The target is the bacterial acyl-coenzyme A thioesterase THEM4.

Target sequence: MKRGVKAAQKVSRMCLVCGVENPAGLKGRFFELEGGELAGVFQTGQQHQGYPGRLHGGLVSAILDETIGRAINLAHSDAWGVTVEFTVKFRKPVPLDREIRAIGRITRDSSRIFEGTGEIVLEDGSIAANAHGKYLKLPIDAVATTEFSQTEWFADELPLPAELDLGGEA

Starting minibinder sequence: GITEVEMTAKVERDEDNGGAFIETFKAILTDEDGNEETITEKETSPVFDPDAFFFLMFAFFEIANYYLN

Structure prediction before any mutation:
């Protein structure tokens, strides 16, 4: 299923998941979709393997956690959360040396917490893993640090795709 | 063979024991007939460190690759 893309979210300099300058990172980009979900697009290589031939299970969880957590920004552009519960169902190995696509959405948004779900969609349209996350909202003063200057957190300047193929009936 | 591995990481505060934080890491292994096996590990800390919690989750969730068919 192809999904229209409305915008890209910011990226970081050195984050393991979305750091554009991190040589060990997944180079994640995040796209706000028509219909209100978030897509993540990641680049895997041999340096990301865990058990041989498979994307490290921790990186599978990091992809899903980042994609789900960032989906809060569809409604609240400056919101931040700390993961306090995270569940992943692993059903298929996630391949190396591939572009990996994930989709996420918020399912509950209250004064103190938010929750969401997400999936990793393989090129054949199957779901390799899905997840549920629960996040504690940070107080506004806990996120107001000078460390998040524009040198560390900035606009994604690469061309915006018009659409993404996210398998299934998304 | 194992067809699904469900991995959970959770932190909660234990109000009854001085407010210590309990970090629970659980795996549920499901075979092709639907039989489940559960593995649970817990850690207790006087302080919640989100970076340490993420690192433990990262390491623990790799176990899924060992079991998954």

All structures and binding effects described here are computed predictions, and none has been measured.

The first design introduces K10I into the binder's first strand, where the lysine lies against target E85. The predicted binding verdict is no real change, and the starting design remains the reference, the best design so far. Isoleucine also rests on E85, which suggests that this contact does not need a positive charge.

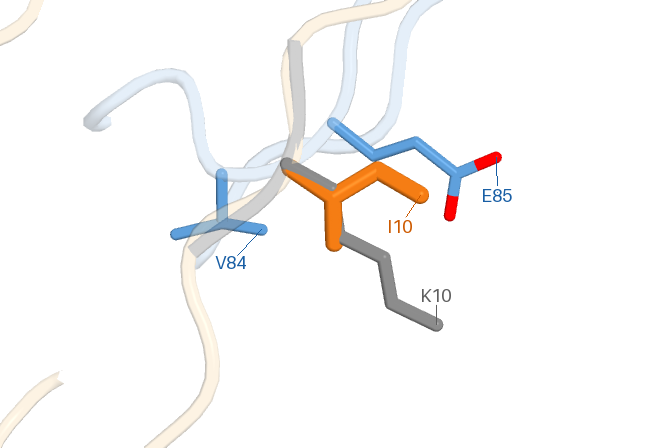
Binder mutation K10I near target V84 and E85, with the old side chain in gray, the new one in orange and target residues in blue. Throughout, dashed lines are the polar contacts of just the one model drawn; the text follows the consensus of the predictions, so the two can differ.

The second design carries T3V, early in the same strand, where threonine only grazes target F90 and R91. For this variant, the predicted affinity improves, and it becomes the reference. Valine makes equally marginal contact, so the interface does not explain the gain, although valine's preference for strands may contribute.

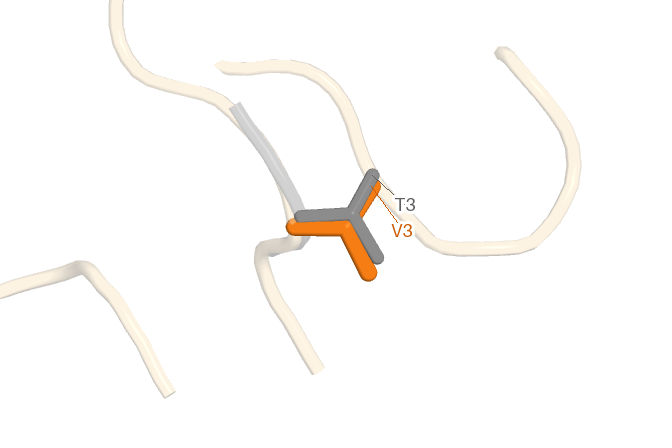
Binder mutation T3V, with no target residue close enough to be drawn.

The third design combines V3E, E4Q and F58L. Binder V3 skims the target, E4 touches target K89 and forms a salt bridge with R91, and the helical F58 covers target H56, G58 and L59. In terms of predicted binding, the variant is impaired. E3 remains peripheral, Q4 replaces the salt bridge with a hydrogen bond, and L58 reaches only target G58. Either the lost charge pair or the smaller hydrophobic surface could be responsible.

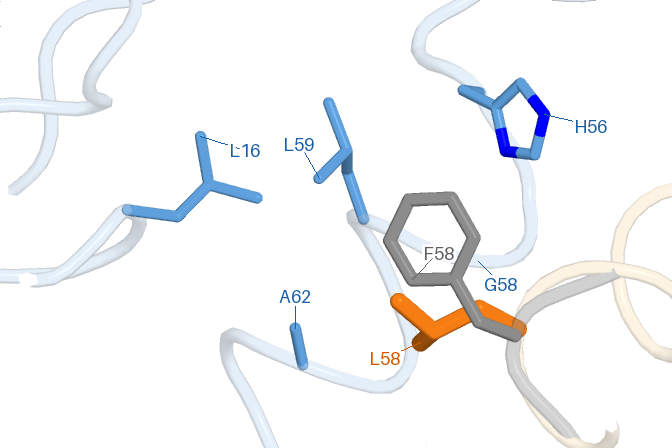
Binder mutation F58L beside target H56, G58 and L59.

The fourth design makes V5F, K10V, F48Q and E62K. Binder V5 pairs its backbone with target F90, K10 meets target E85, and the loop residue F48 rests on target V82. Binder E62, in the helix, contacts target G50 and H56 and hydrogen-bonds to the backbone of Y51 and G57. Together, these mutations are predicted to impair binding severely. No reliable complex emerges, so new contacts cannot be assigned. Charge reversal at 62 is one plausible cause, since lysine cannot accept hydrogen bonds from backbone amides as glutamate can.

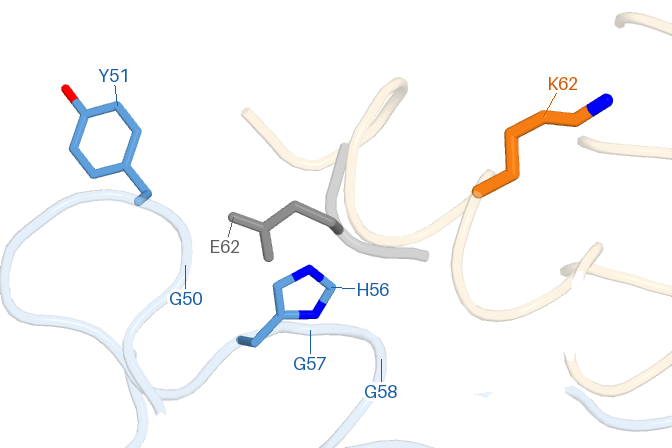
Binder mutation E62K, overlaid on the earlier design's pose, near target G50, Y51, H56 and G57.

The fifth design introduces M7A, M57R, N65Y and N69Q. Binder M7 pairs with the backbone of target V88 and touches F90, while M57 lies on target F86. Binder N65 contacts target Y51 and R54 and hydrogen-bonds with R54 and L55, and N69 lies at the fringe of target R54 and P93. The computed verdict is improved binding, and all four mutations enter the reference.

Binder A7 keeps the strand pairing but gives up the side-chain contact. R57 forms a salt bridge with target D65 and touches T83. Y65 lies against target R54, G57, V60, F90 and P93, retains the backbone bond to R54 and hydrogen-bonds to the backbone of K92 and V94, while Q69 stays marginal. The new charge pair and the well-enclosed tyrosine are likely contributors, though this design cannot separate them.

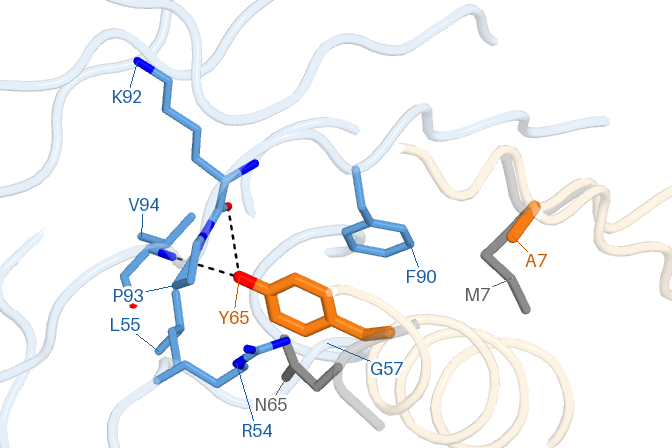
Binder mutations N65Y and M7A, with target R54, G57, F90, K92, P93 and V94.

The sixth design tests A7W, at an alanine that contacts the target only through backbone pairing with V88. For this variant, the modelled affinity declines sharply. Tryptophan keeps the pairing and reaches target F90, but binder Y65 loses its bond to target K92 and now touches H56. The large ring probably crowds the space around F90 and disturbs the tyrosine, so an added contact need not be a benefit.

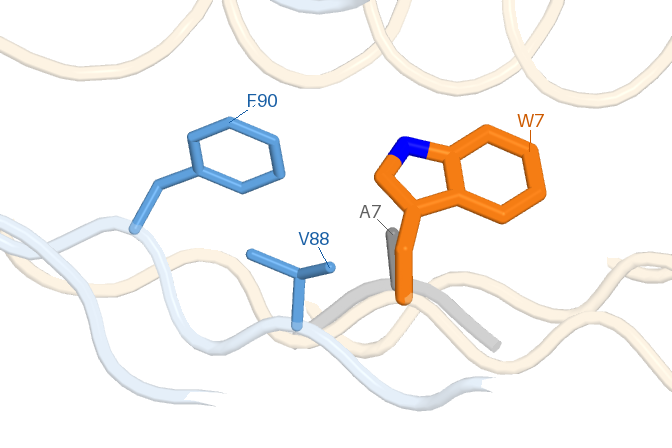
Binder mutation A7W beside target V88 and F90.

The seventh design combines A7S, R57Q and F61E. Binder A7 pairs with target V88, R57 engages target D65 and T83, and the helical F61 spans target S61, F86, V88 and F90. Binding is predicted to be greatly impaired. S7 keeps its pairing, and Q57 and E61 each hydrogen-bond to target S61, but the salt bridge is gone and E61 retains only V88 among its hydrophobic partners. The new polar bonds apparently cannot offset the lost charge pair and a carboxylate placed on a nonpolar surface.

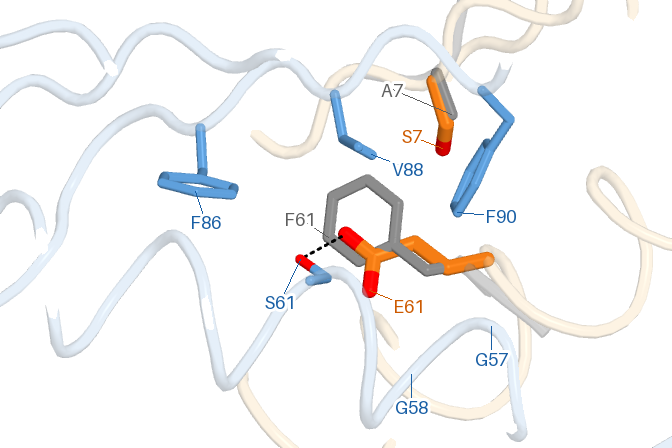
Binder mutations F61E and A7S, with target S61, F86, V88 and F90.

The eighth design makes K10R, at the lysine next to target E85. This mutation has essentially no predicted effect on binding, and the reference is unchanged. Arginine does form a salt bridge with E85, but an exposed charge pair may gain little over interactions with water. This agrees with the position's tolerance of isoleucine.

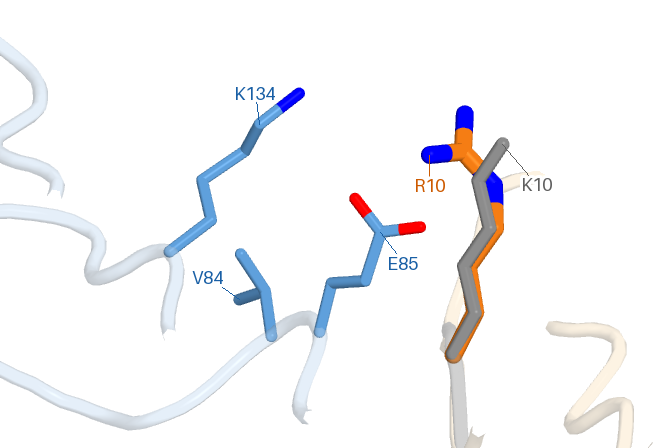
Binder mutation K10R near target V84, E85 and K134.

The ninth design carries A7Y, F48L and E62N. Binder A7 pairs with target V88, F48 touches target V82, and E62 lies against target G50, Y51 and H56 while bonding to the backbone of Y51 and G57. The predicted verdict is much weaker binding. The complex cannot be modelled with confidence. Tyrosine may crowd position 7 as tryptophan seems to, and asparagine may be too short to reach the partners of E62, but neither effect is isolated.

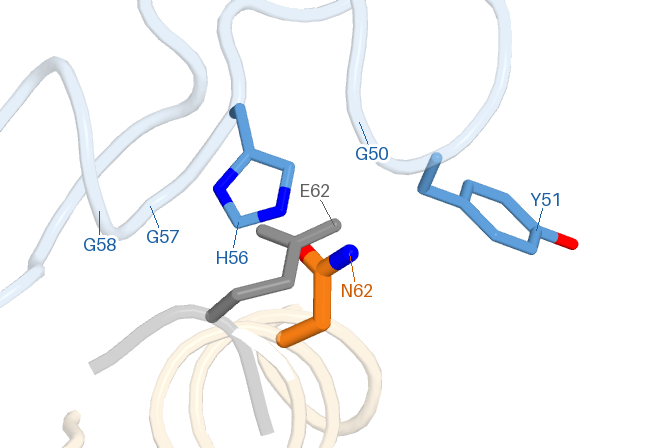
Binder mutation E62N near target G50, Y51, H56 and G57.

The tenth design tests R57F alone, at the arginine that pairs with target D65 and touches T83. For this variant, the computed affinity falls steeply. Phenylalanine settles on target F86, much as the original methionine did, and binder F48, F53 and E62 lose contacts with target V82, V84 and G50, respectively. Hydrophobic packing here appears to be a poor substitute for the salt bridge.

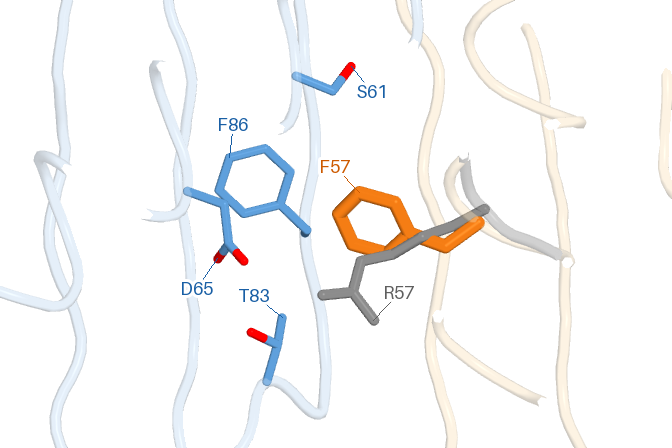
Binder mutation R57F among target S61, D65, T83 and F86.

The eleventh design introduces V11L, E23M and L56Y. Binder V11 contacts target V84 through both backbone and side chain, whereas E23 in the second strand and L56 in the helix have no persistent target contact. Predicted binding is improved, and this design becomes the reference. L11 keeps only the backbone pairing, and M23 and Y56 still do not engage the target. Binder F48 gains contact with target V84, however, and F53 with T83. The benefit may therefore be indirect, arising from a subtly different seating of the helix and nearby loop.

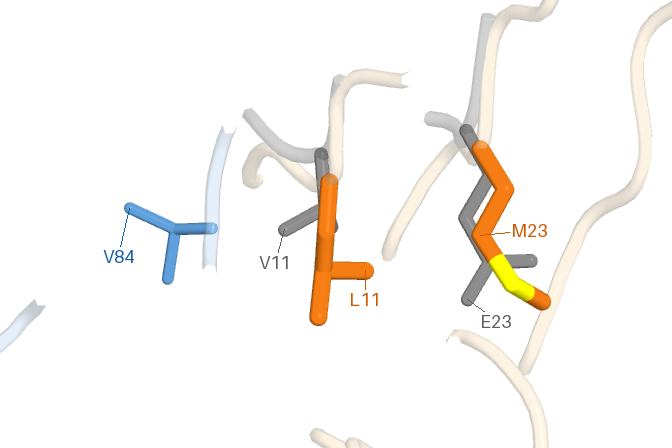
Binder mutations V11L and E23M, with target V84.

The twelfth design combines V3E, E4D, K10L and R57F. Binder V3 grazes target R91, E4 touches target K89 and pairs with R91, K10 lies on target E85, and R57 engages target D65 and T83. These mutations are expected to weaken binding greatly. L10 still meets E85, but E3 leaves the interface, the shorter D4 no longer bridges to R91, and F57 scarcely reaches target S61 and D65. Two salt bridges are lost, although R57F alone could account for the result.

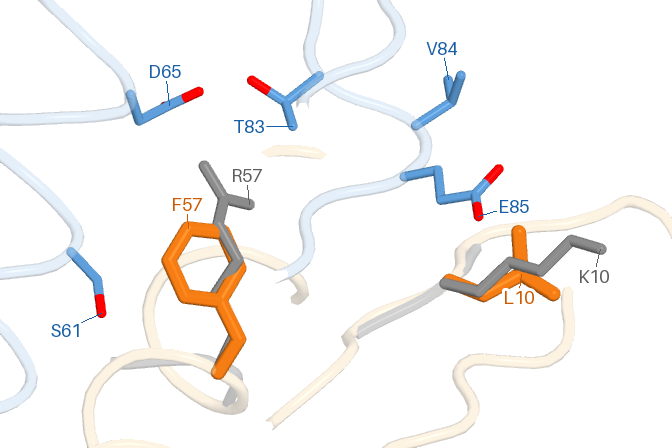
Binder mutations R57F and K10L, with target D65, T83 and E85.

The thirteenth design makes V5F, A9V, R57W and F61Y. Binder V5 pairs with and rests on target F90, A9 pairs with target F86, R57 engages target D65 and T83, and F61 covers target S61, F86, V88 and F90. The modelled verdict is far weaker binding. Both strand pairings survive, though F5 loses the side-chain contact. W57 lies against target S61, D65 and F86 without a charge to offer, and Y61 trades packing on F86 for a bond to its backbone. Binder F48 and P50 also leave target V82, suggesting that the added bulk unseats this end of the helix.

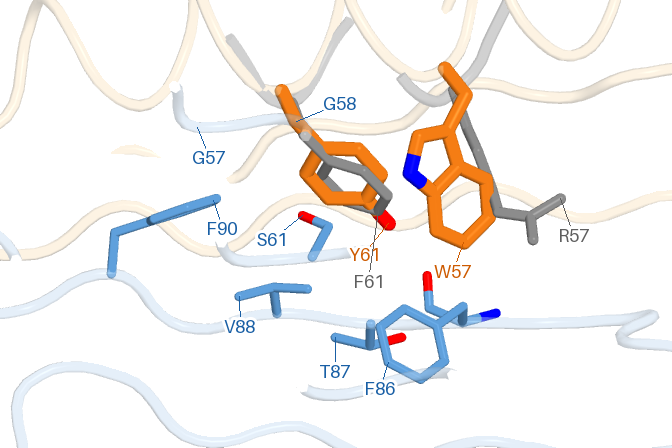
Binder mutations F61Y and R57W, with target S61, F86, V88 and F90.

The fourteenth design carries T8I, E62T and L68Y. Binder T8 hydrogen-bonds to target T87, and E62 holds the target backbone at Y51 and G57. Binder L68, in the terminal loop, bonds through its backbone to target R54 and touches F90, R91 and K92. For this variant, the predicted affinity declines markedly. I8 merely rests on T87, and T62 exchanges both of its bonds for one to target G58. Y68 gains a bond to the R91 backbone and contact with P93 but leaves F90, while binder Y65 loses its bonds to target R54 and K92. The combined damage to this hydrogen-bond network is a likely cause.

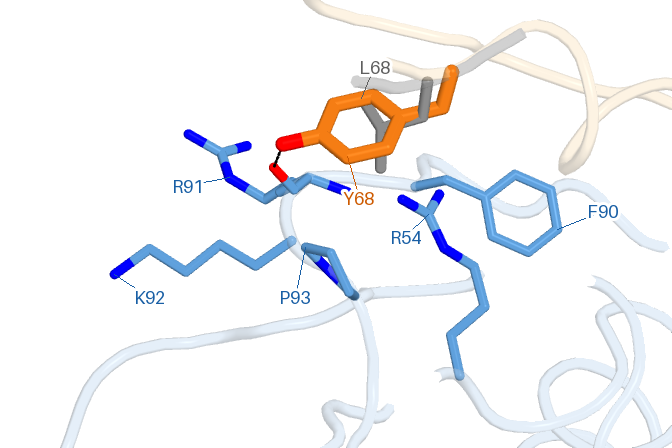
Binder mutation L68Y beside target R54, F90, R91, K92 and P93.

The fifteenth design changes four aromatic residues of the helix through F53W, F58L, F61L and Y66A. Binder F53 touches target T83 and V84, F58 covers target H56, G58 and L59, F61 spans target S61, F86, V88 and F90, and Y66 rests on target Y51. Computed binding is severely impaired. W53 trades its packing for a bond to the T83 backbone, L58 loses target L59, L61 loses target F86 and V88, and A66 makes no lasting contact. Binder F48 and P50 again leave target V82. The helix probably no longer fills the surface, though no single mutation can be blamed.

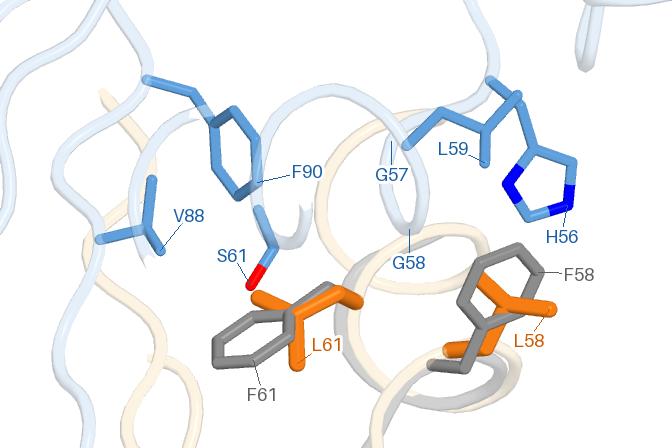
Binder mutations F61L and F58L, with target H56, G58, L59, S61, V88 and F90.

The sixteenth design tests Y65V. The tyrosine contacts target R54, G57, V60, F90 and P93 and hydrogen-bonds with R54, K92 and V94. This mutation is predicted to impair binding. Valine touches only G57 and F90 and makes none of those bonds, which suggests that the site rewards both the ring's reach and its hydroxyl.

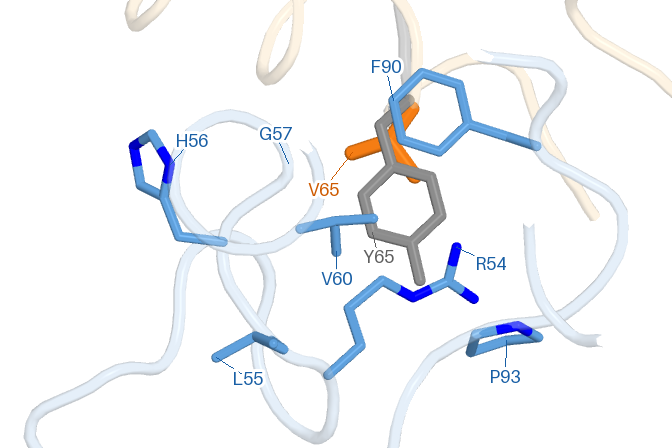
Binder mutation Y65V among target R54, G57, V60, F90 and P93.

The best design overall is the eleventh, which carries T3V, M7A, V11L, E23M, L56Y, M57R, N65Y and N69Q. It is predicted to bind far better than the starting design, with a confidently modelled interface.

Final sequence: GIVEVEATAKLERDEDNGGAFIMTFKAILTDEDGNEETITEKETSPVFDPDAFFFYRFAFFEIAYYYLQ

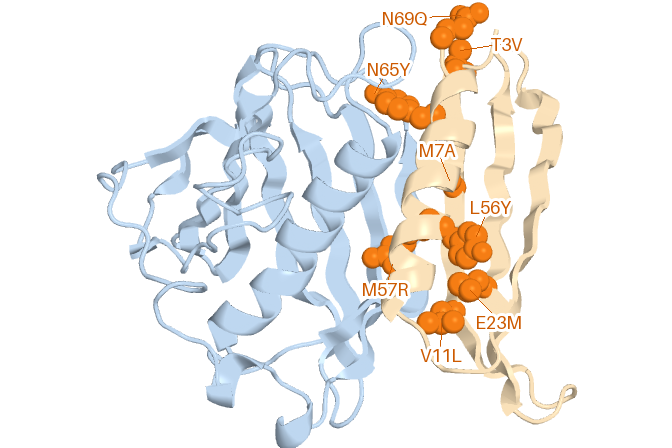
The final complex, with the target in pale blue, the binder in pale orange and side chains that differ from the start as orange spheres.

The predictions favor a binder that pairs a strand, through positions 5, 7, 9 and 11, with target F90, V88, F86 and V84, and lays a helix alongside it. Single mutations give the clearest preferences: a small residue such as alanine at binder position 7, arginine at 57 to meet target D65, and tyrosine at 65 to pack among target V60, F90 and P93 and bond to the nearby backbone. Valine is preferred to threonine at 3, and position 10 tolerates lysine, arginine or isoleucine.

Less directly, the combined mutations favor keeping binder E4 opposite target R91, E62 against the target backbone at Y51 and G57, and L68 beside target F90. They also favor phenylalanine at 48, 53, 58 and 61 to cover the target surface around V82, V84, L59, F86 and V88. The changes to avoid are bulky rings at 7, uncharged replacements at 57, a small side chain at 65 and, with less certainty, a shorter or positive residue at 62 or smaller or charged substitutes for the helix's phenylalanines.